# Mutating a minibinder against a Rothia integration host factor-like protein

The target is an integration host factor-like helix-two turn-helix domain-containing protein from Rothia, or possibly one domain of it.

Target sequence: MSRSGVLTYRHRYYFFRRWEPFVPLSPLTEQARADAREKALLARTHRQEIKQALTNRELTVRQVLDMIDTDPALAKMPVGQMLRALPGIGAVRATKIISELEIAPTRRLGGLGVHQRRKMVEYFNRHTRYFDRARRVKKDN

Starting binder sequence: MNGNDSPYTSAFIKLRRIAKNDDPEERAKLRRMLKRLDPEAMLAVIRKYGDEDLEALYREIIAA

This is the structural model for those sequences.
């Protein structure tokens, strides 16, 4: 065993296995942190784009829920956040819908079970269709 | 991206937006985005979530 500990600090660390300090930031963590920050920014930007599309009726709730399995950024969106993006739904109404559908208040889209997803789609299909029918009745008059 | 369809979802939203209001500047940006995506994967998204009119619009944009 080399006794050059005065000259090289690393030899002592490697040869004394049970003495392991907490590892400082590695080259992996530096590059990985930069990549993670960019990925997180892209994910947040994408979720904003989806919310804007919901507000503008460019996407439906059904379409968003169908995309969860292939869009990880979307899967991490809170259910309440998605609901509040829909026209006419504020915080109070979103909370009421979440409670009615028996969904935890902090649940993310990716955490919805198959039955919860189906109930949510059916809820909004019914309400959207009612609004459309009301508008058609007015137009016919 | 590693099994991430976010770029295809984003392109789908923009495609539907062009179908609603065809802004030439936005159409040009969308075409550049679509050229970087796999056409078969993009068509799969359009067929799954869109309709025949949207597919025709996609083919028109790509062909230009």
């Amino acid at each position: 065993m080399s006794r050059s500990g005065v000259l090289t600090y690393r030899h002592r660390y490697y040869f004394f296995r049970r003495w392991e300090p907490f590892v400082p930031l590695s080259p992996l963590t530096e590059q990985a942190r930069a990549d993670a920050r960019e990925k997180a920014l892209l994910a947040r930007t994408h979720r904003q784009e989806i919310k804007q599309a919901l507000t503008n009726r460019e996407l439906t709730v059904r379409q968003v829920l169908d995309m969860i399995d292939t869009d990880p950024a979307l899967a991490k969106m809170p259910v309440g956040q998605m609901l509040r993006a829909l026209p006419g739904i504020g915080a109070v109404r979103a909370t009421k819908i979440i409670s009615e559908l028996e969904i935890a208040p902090t649940r993310r889209l990716g955490g919805l079970g198959v039955h919860q997803r189906r109930k949510m789609v059916e809820y909004f299909n019914r309400h959207t269709r009612y609004f459309d029918r009301a508008r058609r009745v007015k137009k016919d008059n | 991206m590693n099994g991430n369809d976010s770029p295809y979802t984003s392109a789908f939203i923009k495609l539907r937006r062009i179908a609603k209001n065809d802004d030439p500047e936005e159409r040009a940006k969308l075409r550049r985005m679509l050229k970087r995506l796999d056409p078969e994967a993009m068509l799969a998204v359009i067929r799954k979530y869109g309709d025949e009119d949207l597919e025709a619009l996609y083919r028109e944009i790509i062909a230009a």

Every structure and binding outcome below comes from computation, not from experiment.

## Design 1: D to N at position 5

In the N5 variant, the binder's predicted hold on the target is stronger. In helix 1, D5 and N5 both rest against target T70 and share a main-chain hydrogen bond with it, while binder R16 loses its contact with target E58 after the mutation. These contacts don't explain the gain, though removing a negative charge near target D71 may help. N5 joins the parent sequence.

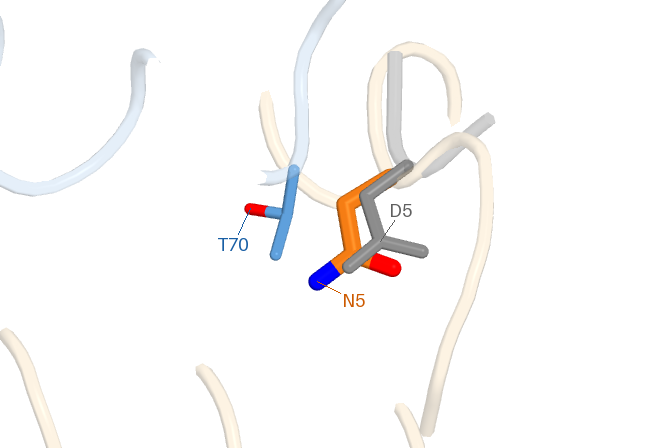
D to N at position 5 beside target T70, with the old side chain gray, the new one orange and target residues blue. In every panel, a dashed line is a polar contact in that particular model; the text counts only contacts that most of the models share.

## Design 2: T to I at position 9

If I9 is engineered into this binder, the target is expected to find it a far tighter partner. T9, in helix 1, lies against target H46 and M67; isoleucine keeps both contacts and also touches target D71. The larger, nonpolar side chain probably fills this partly hydrophobic site better, with no hydroxyl to bury. I9 is carried forward.

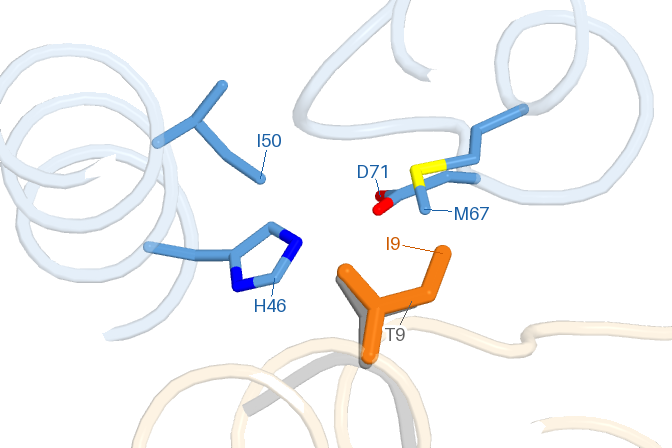
T to I at position 9, with target H46, I50, M67 and D71.

## Design 3: S to D at position 10

With D10 in place, the binder falls far short of the parent sequence in the predictions. S10, in helix 1, hydrogen-bonds to target E49, whereas the variant cannot be placed reliably on the target. In this background, aspartate may put its negative charge too close to that glutamate. S10 stays.

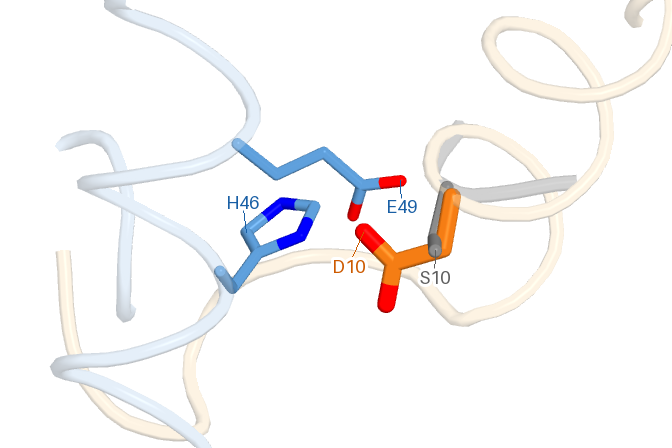
S to D at position 10, overlaid on the parent's pose, with target H46 and E49.

## Design 4: I to T at position 9, F to M at position 12, I to V at position 13

After these mutations, the computed affinity is much lower. The parent's helix 1 presents a hydrophobic face: I9 meets target H46, M67 and D71, F12 meets target L59, and I13 meets target E49, I50, A53 and L59. No dependable complex emerges for the variant. Trimming that face probably costs packing, but the mutations can't be judged separately, and none is kept.

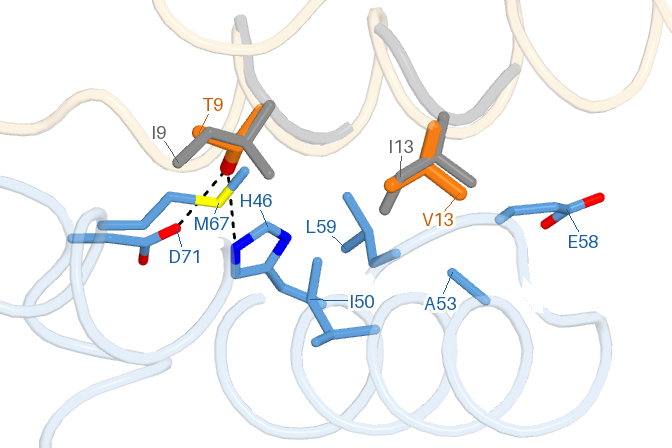
I to V at position 13 and I to T at position 9, with target H46, I50, A53, L59 and M67.

## Design 5: N to H at position 5, I to Q at position 9, R to N at position 16

If these mutations are made, the binder is predicted to bind far worse. In the parent, N5 hydrogen-bonds to target T70, I9 covers target H46 and M67, and R16 reaches the backbone of target E58. The variant's binding mode is uncertain. A polar glutamine may suit the I9 site poorly, and asparagine lacks arginine's reach, but neither effect is isolated. The parent sequence stands.

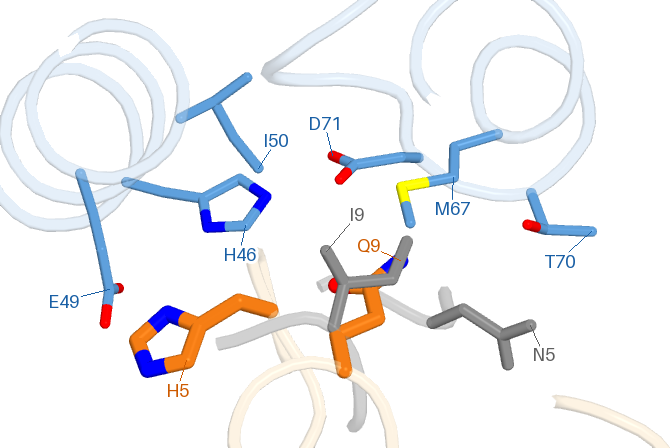
I to Q at position 9 and N to H at position 5, with target H46, M67, T70 and D71.

## Design 6: A to E at position 28

In the E28 variant, the modelled hold on the target is essentially unchanged. Position 28 is in helix 2, where neither residue makes lasting contact with the target, so the added charge presumably faces solvent. The mutation is not kept.

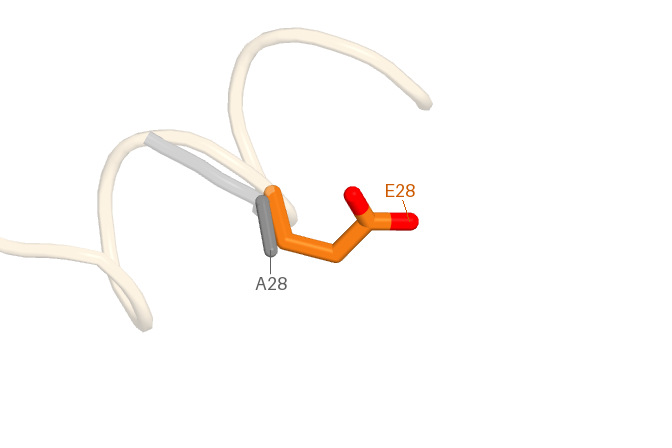
A to E at position 28, with no target residue near enough to draw.

## Design 7: S to D at position 10, I to L at position 13, K to R at position 14

With these mutations built in, the target is expected to find the binder a much looser partner. All three parent residues engage target E49: S10 by a hydrogen bond, I13 by packing and K14 by a salt bridge. The variant has no trustworthy placement. D10 alone already does badly in this background, so we learn little about L13 or R14. All three are dropped.

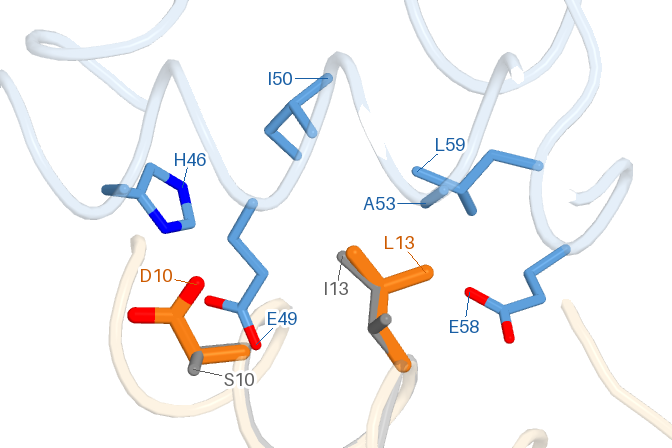
I to L at position 13 and S to D at position 10, overlaid on the parent's pose, with target H46, E49, I50, A53 and L59.

## Design 8: I to Y at position 13

With Y13 in place, the binder is predicted to underperform the parent sequence by a wide margin. I13 nestles among target E49, I50, A53 and L59, and the tyrosine variant yields no convincing complex. A bulky ring with a polar tip probably doesn't fit that space. I13 stays.

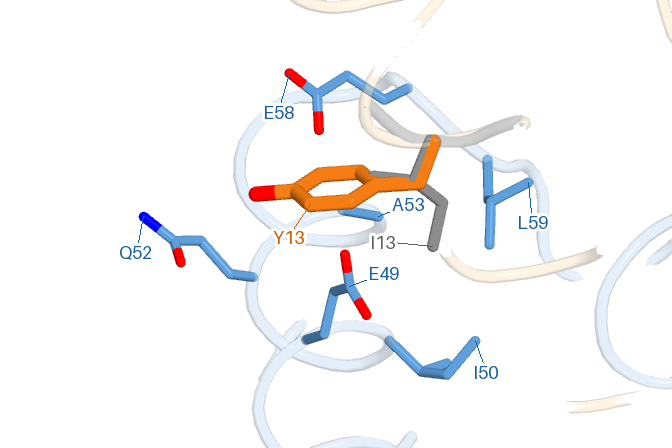
I to Y at position 13, overlaid on the parent's pose, with target E49, I50, Q52, A53, E58 and L59.

## Design 9: Y to F at position 49

After this mutation in helix 3, the predicted affinity is about the same. Both rings lie against target Q63, D66 and M67, and the backbone hydrogen bond to Q63 survives. Target D66 loses its hydrogen bond from Y49 and its salt bridge with binder K48, which suggests that these polar links add little here. The parent keeps Y49.

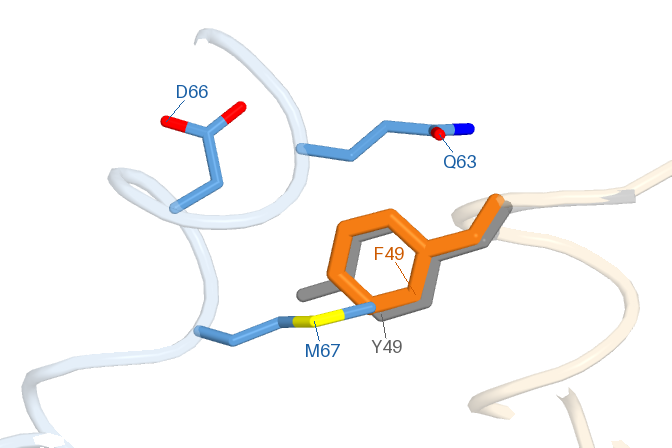
Y to F at position 49, with target Q63, D66 and M67.

## Design 10: A to G at position 19

If G19 is introduced, the binder is expected to bind about equally well. Neither residue has a persistent target contact from this spot in helix 1. Glycine tends to destabilize helices, but no such cost shows in the binding prediction. A19 is retained.

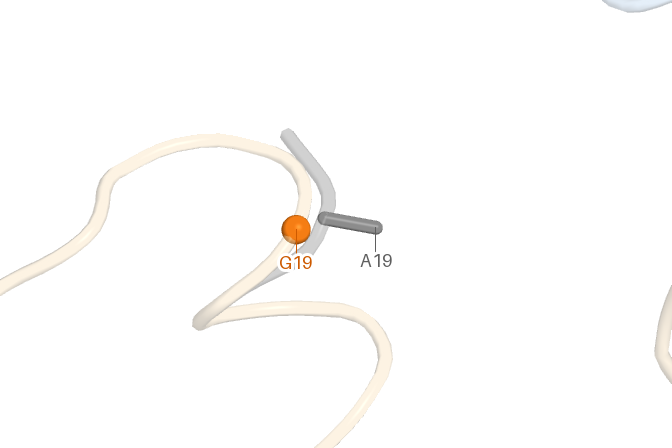
A to G at position 19, with no target residue within drawing range.

## Design 11: S to G at position 6, S to D at position 10, L to E at position 54

In this triple variant, the predicted hold on the target is stronger. S6 touches target H46 and hydrogen-bonds to target D71, whereas G6 only grazes that area. Position 10 switches partners: S10 bonds to target E49, but D10 lies against target H46 and hydrogen-bonds to it. Target E49 loses its contacts with binder I13 and K14 and gains a salt bridge with binder R17. Position 54, in helix 4, has no steady contact either way.

So the aspartate that fares badly alone is acceptable in this company. Perhaps removing the S6 side chain lets D10 turn toward the histidine, although no design separates G6 from E54. All three mutations enter the parent sequence.

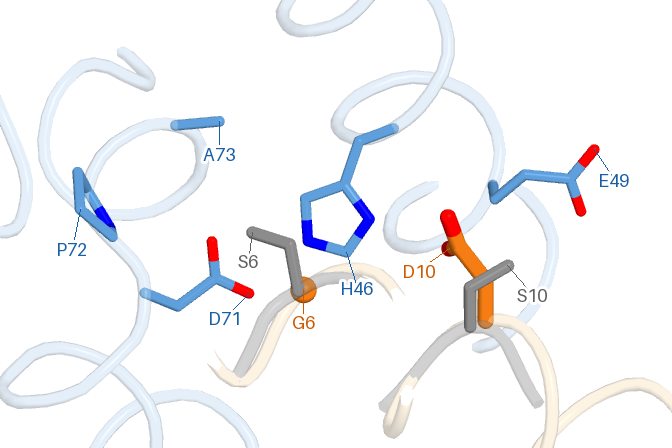
S to G at position 6 and S to D at position 10, with target H46, E49, D71, P72 and A73.

## Design 12: N to T at position 5

If T5 is engineered in, the target is predicted to find the binder much the same partner. Threonine preserves the packing and main-chain hydrogen bond with target T70 and adds hydrogen bonding to that residue's backbone and side chain. Such bonds may merely replace ones made with water. N5 stays.

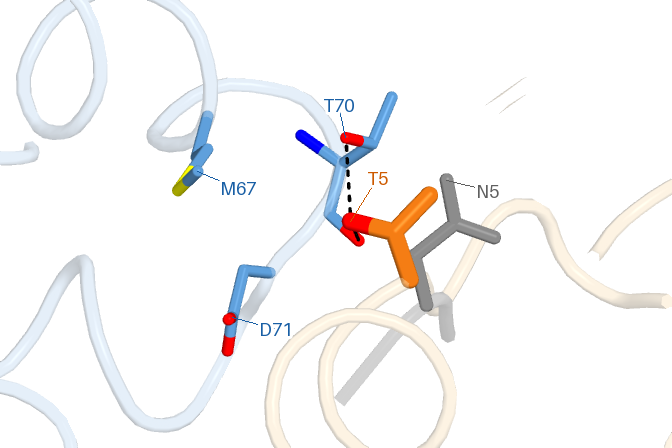
N to T at position 5, with target M67, T70 and D71.

## Design 13: N to E at position 5, F to I at position 12, R to K at position 16

With these mutations in place, the modelled binder underperforms the parent sequence. E5 still holds target T70, even adding a hydrogen bond, but I12 loses the contact F12 makes with target L59. K16 touches target E58 without arginine's bond to its backbone, and binder K48 and Y49 lose their polar links to target D66. Any of these losses, or the negative charge at position 5, could contribute. Nothing is carried forward.

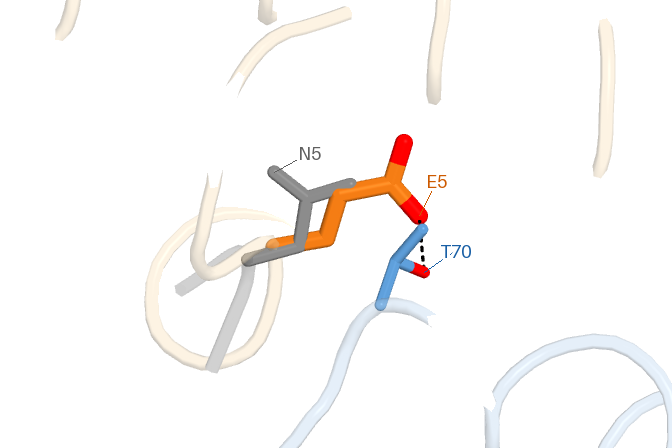
N to E at position 5, with target T70.

## Design 14: I to A at position 9, F to W at position 12, R to G at position 17

After these mutations, the computed affinity is far lower, and the variant's position on the target is unresolved. Alanine removes most of the side chain that meets target H46 and M67, tryptophan adds bulk by target L59, and glycine cannot replace the salt bridges from R17 to target E49 and E58. Each is a plausible cause, and the parent sequence is unchanged.

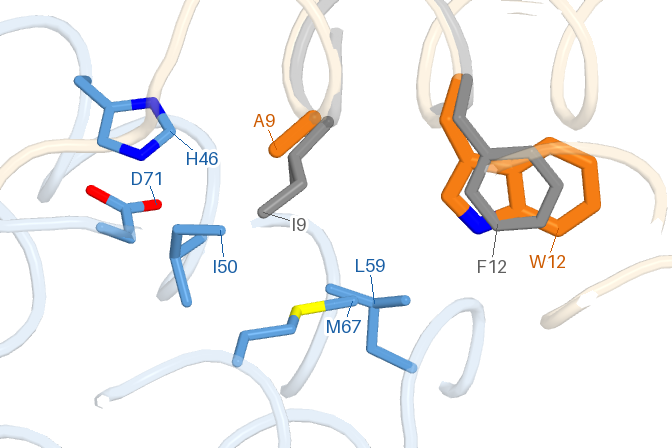
I to A at position 9 and F to W at position 12, overlaid on the parent's pose, with target H46, I50, L59, M67 and D71.

## Design 15: F to L at position 12

If this mutation is made, the binder is predicted to bind worse. Like I12 in design 13, L12 fails to maintain contact with target L59. Binder R16 also stops packing against target E58, and binder K48 and Y49 again lose their polar links to target D66. The ring seems to offer reach that these aliphatic residues lack, and may help seat neighboring contacts. F12 stays.

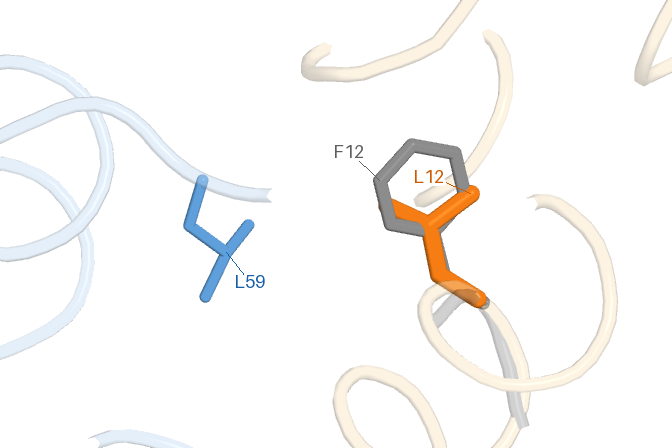
F to L at position 12, with target L59.

## Design 16: G to L at position 3

In the L3 variant, the computed hold on the target is about unchanged. G3, in the N-terminal loop, only brushes target T70 and P72, and leucine just skims T70. It apparently finds nowhere to bury its side chain, and it is not kept.

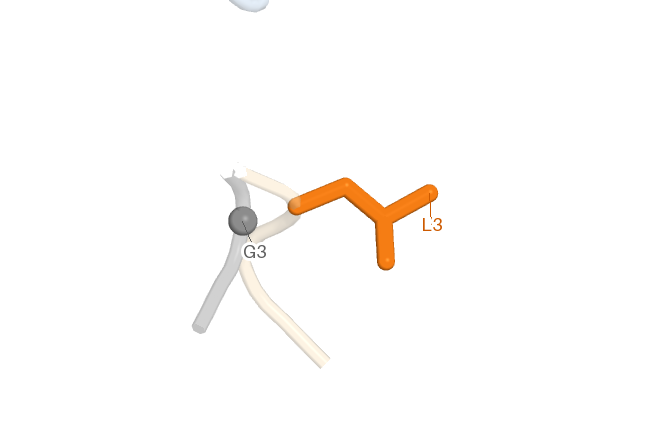
G to L at position 3, with no target residue close enough to show.

## The resulting binder and what the target wants

Design 11 is the best overall, with a confidently modelled interface and far better predicted binding than the start. It carries D to N at position 5, S to G at position 6, T to I at position 9, S to D at position 10 and L to E at position 54.

Final binder sequence: MNGNNGPYIDAFIKLRRIAKNDDPEERAKLRRMLKRLDPEAMLAVIRKYGDEDEEALYREIIAA

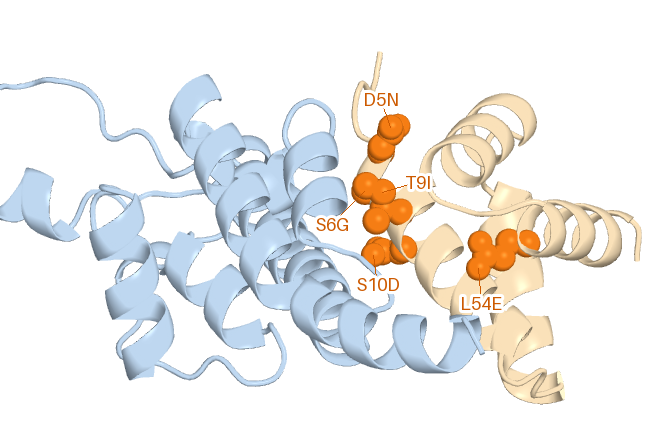
The whole final complex, with the target pale blue, the binder pale orange and side chains that differ from the start as orange spheres.

The predictions favor a well-fitted hydrophobic face on binder helix 1: isoleucine at position 9 against target H46 and M67, phenylalanine at 12 against target L59, and isoleucine at 13 against target A53 and L59. Single mutations argue against a smaller, polar threonine at 9, a shorter leucine at 12 and a bulky tyrosine at 13.

Around that face, they favor a neutral polar residue, N or T, over aspartate at position 5 beside target T70. Aspartate at 10 pairs with target H46 when G6 and E54 accompany it, but is best avoided on its own. Binder R16 and R17 supply long, positive side chains near target E58 and, for R17, E49, although they are only tested in combinations. On helix 3, either Y or F at position 49 serves to cover target Q63 and M67. The mutations at positions 3, 19 and 28, which have little or no target contact, offer no predicted gain.